# Interface mutations in a minibinder designed against UPF0122 protein HMPREF1992_00058

The target was the UPF0122 protein HMPREF1992_00058 from Selenomonadaceae.

Target sequence: MERLYYLARLYDLYGGLLTGKQRECLRLHIAEDFSLAEIGEELDITRQAAHDNIRRAERALTEMEETLGLLARQQTQEHALAAVCAELRALREPIACADVRRIADELEQYTAQDDTKEVGE

Starting minibinder sequence: SSPASSPRFRRELEEYLKRLEKIIEKGGEEGAEKAEGLLEIYLKYMNVSEEEAEEIVREFRRRR

The predicted pose of the binder on its target:
Amino acid sequence: MERLYYLARLYDLYGGLLTGKQRECLRLHIAEDFSLAEIGEELDITRQAAHDNIRRAERALTEMEETLGLLARQQTQEHALAAVCAELRALREPIACADVRRIADELEQYTAQDDTKEVGE
Amino acid sequence: SSPASSPRFRRELEEYLKRLEKIIEKGGEEGAEKAEGLLEIYLKYMNVSEEEAEEIVREFRRRR
């Protein structure tokens, strides 16, 4: 399950650069939960050809991610937001304004990095 | 306001362009097509306008 979810994330980012057959085989596999036999019937190819196309699609997506790292960037942002949420949930009464400001500053740092540093770079 | 006007974005883009140029050096015409596709994906991910993305891709193509 975790691997199929990972591949689905990569497919959403990079699937447009796959060959037509690779893209269709992988889409049926991850989005529609088709078996290799069902993919073979749907696309009029052998089970082995479906397996080979999926494996090649997985390799291609992995290489694209090695080049651009967009999924890793998404995951870093997701982890940073989760950390902010965890800090907010850990606040205990009486709530110090300084703690709230610190957490807000941390969140701002993650969301505004591309827009806020035009000078001093 | 366009992300493409950000100095941080422009520096990051230049670093990605250097990586993509190495792909072209190793892969010839097929490498160039792959690099161009990856550049388009990056620009879409960064929410660059279509007009500005086309200019960036055109300049990248012209360098090579």
């Amino acid at each position: 399950m975790e691997r199929l979810y990972y591949l689905a994330r990569l497919y959403d980012l990079y699937g447009g650069l796959l060959t037509g057959k690779q893209r269709e085989c992988l889409r049926l596999h991850i989005a529609e939960d088709f078996s290799l036999a069902e993919i073979g019937e749907e696309l009029d190819i052998t089970r082995q050809a479906a397996h080979d196309n999926i494996r090649r699609a997985e390799r291609a997506l992995t290489e694209m991610e090695e080049t651009l790292g967009l999924l890793a960037r998404q995951q870093t942002q997701e982890h940073a937001l989760a950390a902010v949420c965890a800090e907010l949930r850990a606040l205990r009464e009486p709530i110090a304004c300084a703690d709230v400001r610190r957490i807000a500053d941390e969140l701002e740092q993650y969301t505004a990095q591309d827009d806020t540093k035009e000078v001093g770079e | 306001s366009s992300p493409a006007s950000s100095p941080r974005f422009r520096r990051e883009l230049e670093e990605y362009l250097k990586r993509l140029e190495k792909i072209i050096e190793k892969g010839g015409e097929e490498g160039a097509e792959k690099a161009e596709g990856l550049l388009e994906i990056y620009l879409k991910y960064m929410n660059v306008s279509e007009e500005e993305a086309e200019e960036i891709v055109r300049e990248f193509r012209r360098r090579r």

All structures and effects on binding reported here came from computation rather than experiment.

## Binder helix 1 against target Arg73 and Leu68

Modeling suggested that, upon R8E/E12A, the binder lost much of its affinity for the target. In helix 1 of the starting design, Glu12 had formed a salt bridge with target Arg73, while Arg8 had only grazed target Gln113 and Asp114. The mutant could not be placed reliably on the target. Alanine cannot pair with arginine, so loss of the bridge was a plausible cause, although it was not separated from the charge reversal at position 8.

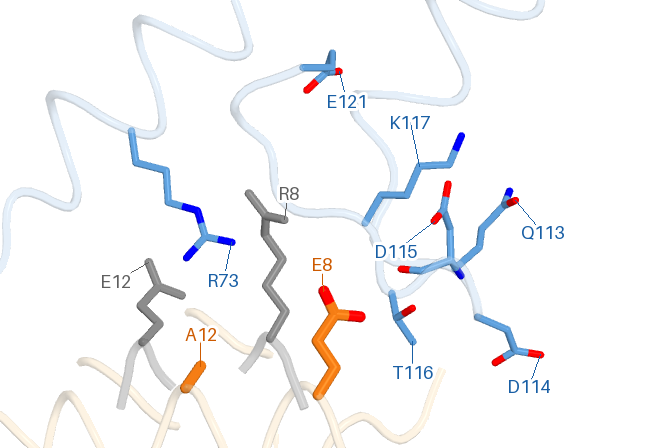
R8E/E12A is shown near target Arg73, Gln113 and Asp114, with old side chains in gray, new ones in orange and target residues in blue. Each close-up shows one of several predicted models, with close polar atoms joined by dashes; the text goes by what most predictions agree on, which may be fewer bonds.

In terms of binding, the R11N/Y16D/L20S mutant was predicted to be severely impaired. Binder Tyr16 had rested against target Leu68 and hydrogen-bonded to its backbone, whereas binder Leu20 had just reached target Thr67 and binder Arg11 had lacked a steady partner. No well-defined complex emerged. Replacing a ring and a leucine with short polar groups may have removed hydrophobic cover from the target or destabilized helix 1.

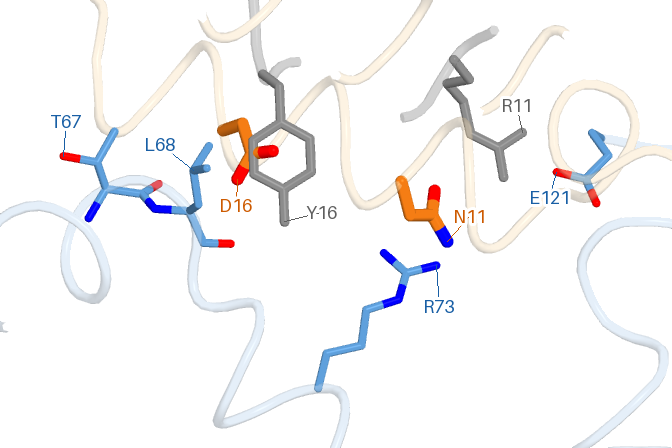
Y16D and R11N are overlaid on the earlier design's pose, with target Thr67, Leu68 and Arg73.

## The target patch at Leu13, Leu70 and Gln74

The R8Q/Y45T mutations were expected to worsen binding greatly. Tyr45, in binder helix 2, had lain across target Leu13, Leu70 and Gln74, and the mutant had no dependable binding mode. Threonine is short and branched and probably could not span this largely hydrophobic patch, though the peripheral change at binder position 8 may have contributed. The starting design remained the current lead.

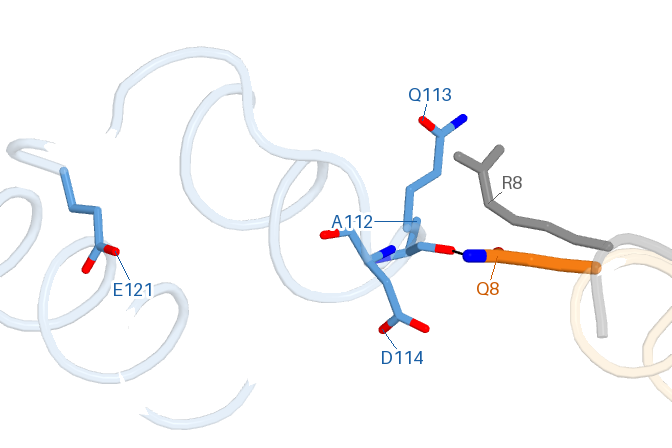
R8Q is shown with target Ala112, Gln113 and Asp114.

Calculations indicated that, upon E12D/Y45F, the binder gained affinity. Binder Asp12 kept the salt bridge to target Arg73 with a shorter side chain, and binder Phe45 covered target Leu13, Leu70 and Gln74 as tyrosine had. In addition, binder Tyr16 now reached target Leu70, and binder Arg19 added a hydrogen bond to the backbone of target Leu68. A shorter acid and a less polar ring may have let the helices settle more snugly, but neither could be credited alone. This mutant became the current lead.

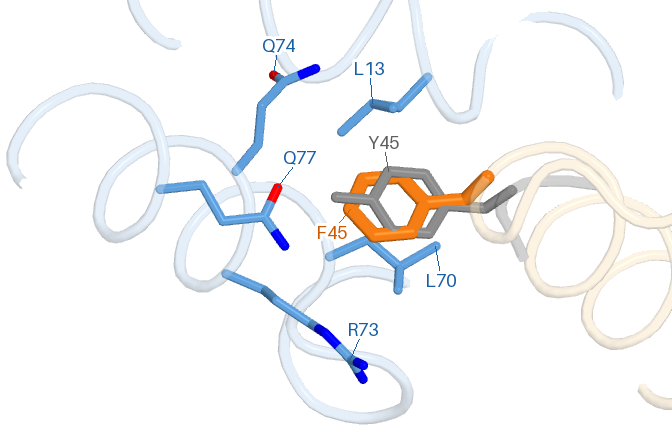
Y45F is shown with target Leu13, Leu70, Arg73 and Gln74.

For the G37M/F45L mutant, predicted binding was strongly impaired. Binder Gly37 had sat at the edge of contact with target Leu17, where methionine may have been too bulky. Leucine at binder position 45 remained hydrophobic but lacked the broad face of the ring. Neither explanation could be checked, because the mutant's position on the target was uncertain.

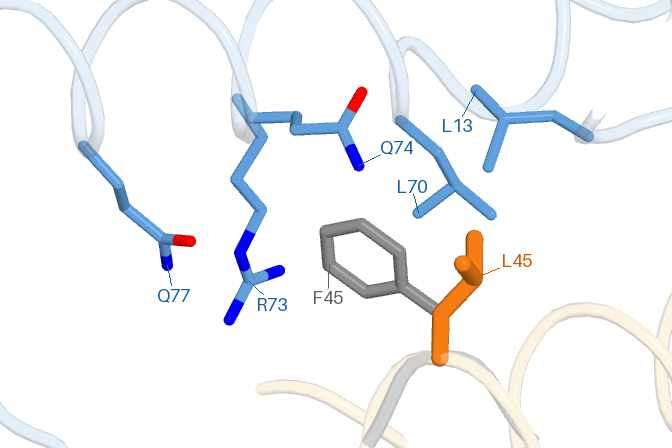
F45L is overlaid on the earlier design's pose, with target Leu13, Leu70 and Gln74.

## The surface around target Leu17, Thr67 and Leu68

The R19K/L20F/I41L mutations were predicted to leave binding about the same. Binder Lys19 kept the hydrogen bond to the backbone of target Thr67 but not that of Leu68, and binder Tyr16 lost contact with target Leu70. Conversely, binder Phe20 settled against target Leu68, and binder Leu41 met target Tyr14 and Leu17 as isoleucine had. Gains and losses may have canceled, and the mutations were not carried forward.

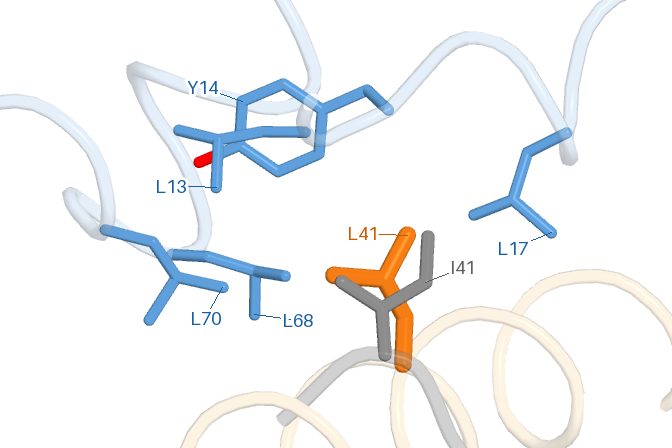
I41L is shown with target Leu13, Tyr14 and Leu17.

Modeling suggested that, upon E15V/Y16K/E40K, the binder gained affinity for the target. Binder Lys16 still leaned on target Leu68, as its aliphatic stem allows, but gave up the backbone hydrogen bond and the contact with target Leu70, and lay near the like charge of target Arg73. The binder shifted, bringing its Tyr42 onto target Leu68, while its Arg19 lost the hydrogen bond to that residue. Binder positions 15 and 40 had no steady target contact before or after.

These contacts did not readily explain the gain. The binder's more positive net charge may have suited the acidic target, but that remained conjecture. All three mutations joined E12D/Y45F in the current lead.

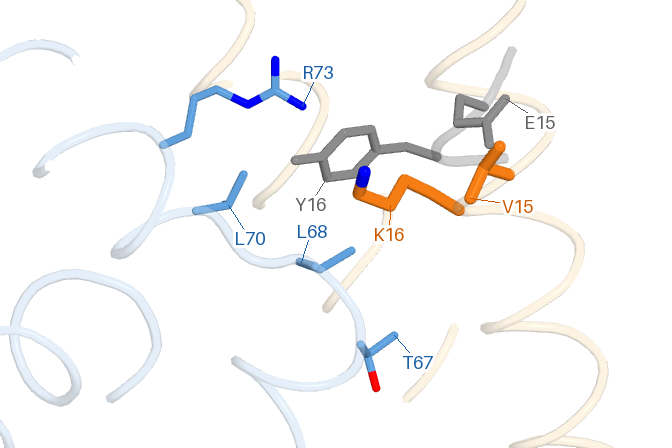
Y16K and E15V are shown with target Thr67, Leu68, Leu70 and Arg73.

In terms of binding, the D12E/L38V mutant was computed to be severely impaired. Leu38, in binder helix 2, had nestled among target Leu17, Met64 and Leu68, and no reliable complex was obtained after the mutations. Valine is shorter and less favorable in a helix, so it may have left this hydrophobic site underfilled. Lengthening binder Asp12 could also have disturbed the bridge to target Arg73.

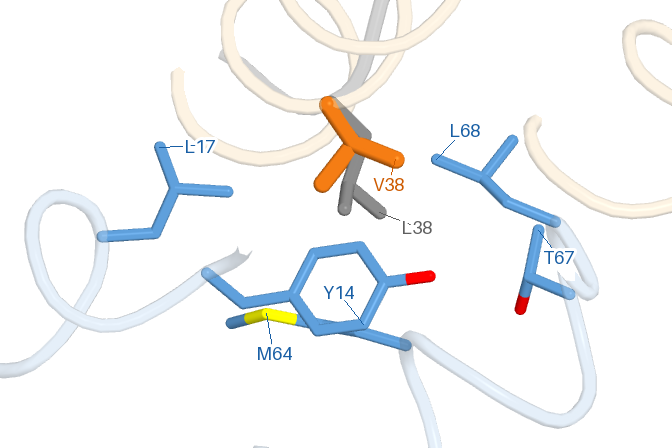
L38V is shown with target Leu17, Met64 and Leu68.

## Binder positions 45 and 46 beside target Arg73

The G37Y/F45I mutations were expected to worsen binding sharply. In the current lead, Phe45 contacted target Leu13, Leu70, Arg73 and Gln74, whereas the mutant adopted no convincing orientation. As with G37M/F45L, added bulk near target Leu17 accompanied loss of the ring, so crowding and poorer coverage were both possible causes.

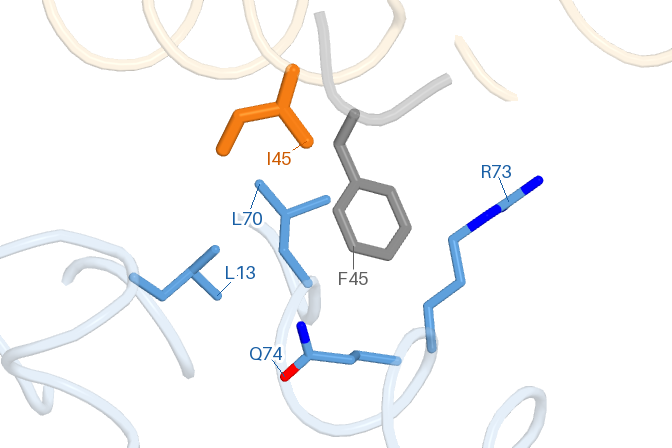
F45I is shown with target Leu13, Leu70, Arg73 and Gln74.

Calculations indicated that, upon D12E/M46S, the binder lost affinity. Binder Glu12 made no steady target contact, and binder Phe45 lost its packing against target Arg73 and Gln74. Binder Ser46, like methionine before it, only brushed target Arg73. A new hydrogen bond from binder Lys16 to the backbone of target Leu68, and packing of binder Tyr42 against target Leu70, apparently did not compensate. Because glutamate had formed the salt bridge in the starting design, its failure here probably depended on the surrounding residues.

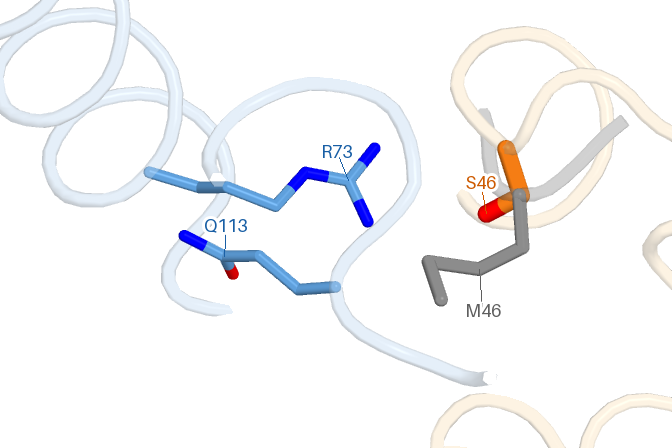
M46S is shown with target Arg73 and Gln113.

For the P7E/R8E/F45Y mutant, predicted binding was essentially unchanged. Although the binder moved, its Tyr45 preserved the packing of phenylalanine, suggesting that either ring suited the patch. The new glutamates found no steady partners, ending the contact of binder Arg8 with target Gln113 and the marginal one of binder Pro7 with target Glu118. This tolerance hinted that E12A had been the more damaging part of R8E/E12A, albeit in a different background. The current lead was retained.

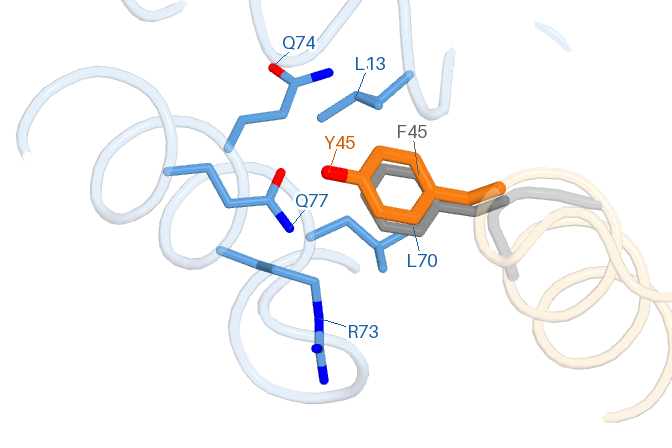
F45Y is shown with target Leu13, Leu70, Arg73 and Gln74.

The S2N/F45M mutations were predicted to weaken binding. Binder position 2, in a loop, had no steady target contact in either form. Binder Met45 reached target Leu13 and Leu70 but not Arg73 or Gln74, and the binder shifted, losing the bridge from its Asp12 to target Arg73. A flexible hydrophobic chain thus seemed to replace only part of the ring, which may also have helped to keep the salt bridge aligned.

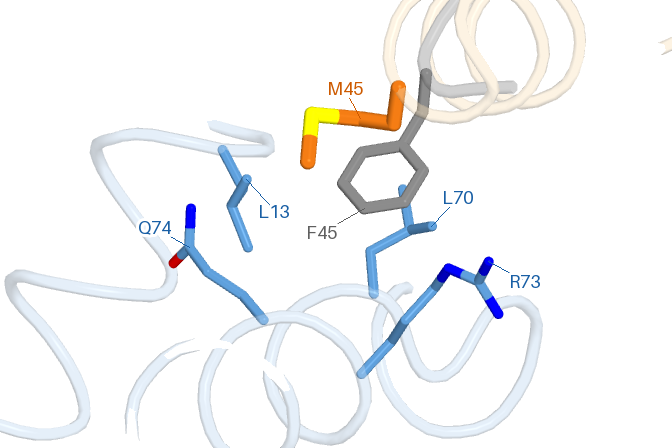
F45M is shown with target Leu13, Leu70, Arg73 and Gln74.

## Packing and polar contacts across both binder helices

Modeling suggested that, upon K16Y/L38A, the binder lost a great deal of affinity. Binder Tyr16 recovered its hydrogen bond to the backbone of target Leu68 and removed the like charge near target Arg73. However, binder Ala38 scarcely reached target Leu17 and Leu68 and no longer met Met64. Binder Tyr42 also lost contact with target Leu68, as did binder Phe45 with target Leu13. Truncating the leucine probably loosened packing along helix 2, although the reversion at position 16 may have added to the loss.

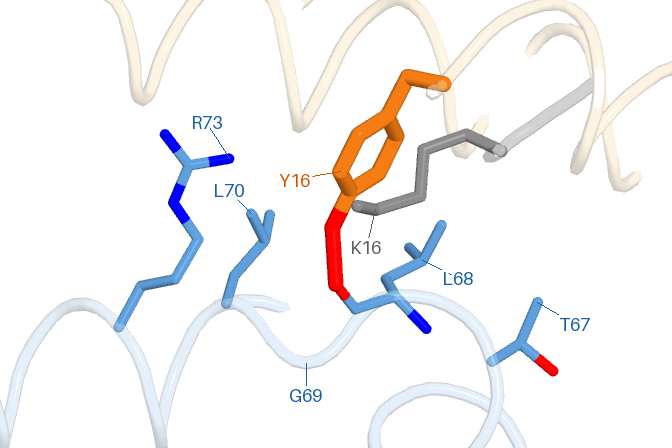
K16Y is shown with target Thr67, Leu68, Leu70 and Arg73.

In terms of binding, the D12Y/K34M/L38K mutant was predicted to be greatly impaired. No trustworthy arrangement of the complex was found. Binder Tyr12 lacked the charge to form a salt bridge with target Arg73, and binder Lys38 would have carried a charge into the hydrophobic site at target Leu17, Met64 and Leu68. Both seemed likelier causes than replacement of binder Lys34, which had only skimmed target Leu17.

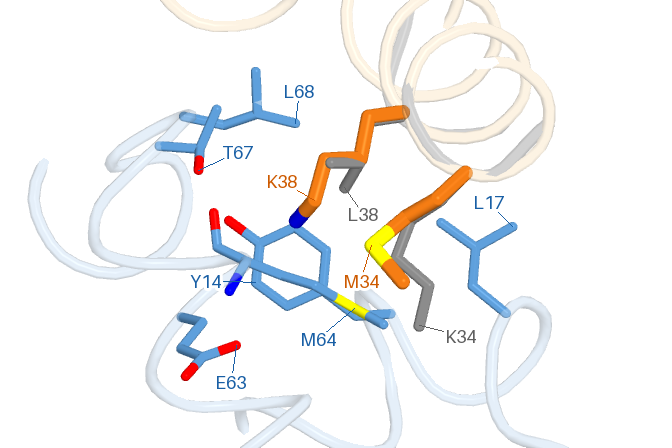
L38K and K34M are overlaid on the earlier design's pose, with target Leu17, Met64 and Leu68.

The R19A/L20V/M46G mutations were expected to worsen binding substantially. Binder Arg19 had lain along target Thr67 and hydrogen-bonded to its backbone, which an alanine side chain cannot do. Binder Leu20 and Met46 had made only glancing contacts with target Thr67 and Arg73, respectively, but valine and glycine may have weakened their helices. The mutant's placement was too uncertain to distinguish these effects.

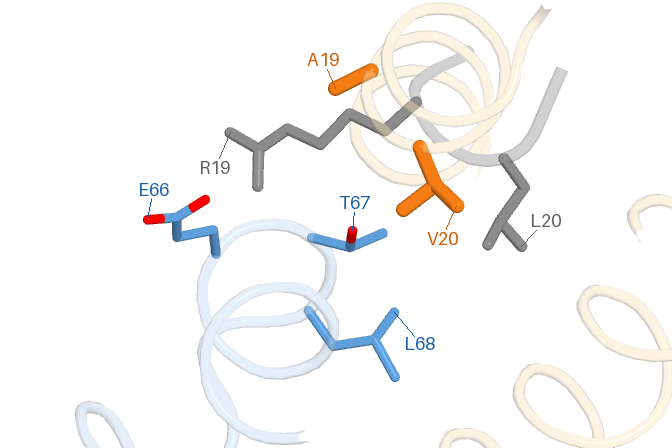
R19A and L20V are overlaid on the earlier design's pose, with target Glu66, Thr67 and Leu68.

Calculations indicated that, upon S2H/F45L/M46Y, the binder lost much of its affinity. Binder Leu45 retained only target Leu70 from the patch covered by phenylalanine, and binder His2 made no steady contact. Binder Tyr46 packed against and hydrogen-bonded to target Arg73, but the binder shifted and its Asp12 no longer bridged to that arginine. A ring at position 46 apparently did not substitute for one at 45, and the current lead was kept.

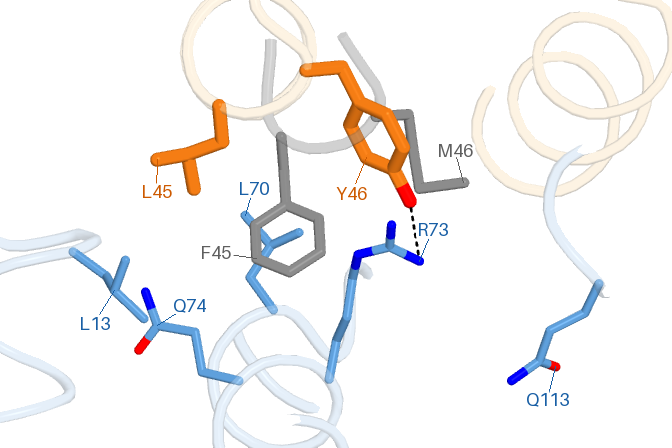
F45L and M46Y are shown with target Leu13, Leu70, Arg73 and Gln74.

## The interface as a whole

The best design carried E12D/E15V/Y16K/E40K/Y45F and was predicted to bind far better than the starting design, with a confidently modeled interface.

Final sequence: SSPASSPRFRRDLEVKLKRLEKIIEKGGEEGAEKAEGLLKIYLKFMNVSEEEAEEIVREFRRRR

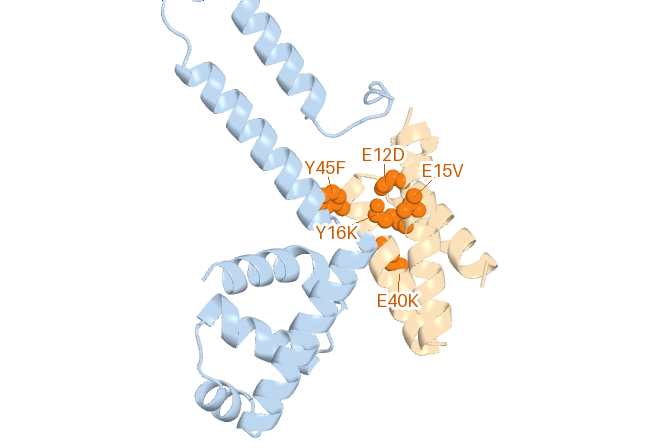
The final complex is shown with the target in pale blue, the binder in pale orange and side chains that differ from the start as orange spheres.

The predictions favored a hydrophobic face on binder helix 2. Position 45 did best with phenylalanine or tyrosine spanning target Leu13, Leu70, Arg73 and Gln74, and position 38 with leucine against target Leu17, Met64 and Leu68. Binder Ile41 covered target Tyr14 and Leu17, where leucine also appeared acceptable, and binder Tyr42 added packing against target Leu68.

On binder helix 1, the models favored an acid at position 12, aspartate in the best design, paired with target Arg73. They also favored a long hydrogen-bond donor at 19 for the backbone of target Thr67, and a side chain at 16, lysine or tyrosine, able to lie against target Leu68. At the periphery, the contact of binder Arg8 with target Gln113 appeared dispensable, while a hydrogen bond from binder Ser1 to target Asp115 went untested.

The predictions disfavored binders with a nonaromatic residue at 45, a smaller or charged residue at 38, no acid at 12, aspartate at 16, alanine at 19 or bulk in place of Gly37. Because every mutant combined several mutations, these preferences were inferences, best supported at positions 38 and 45, where different substitutions pointed the same way.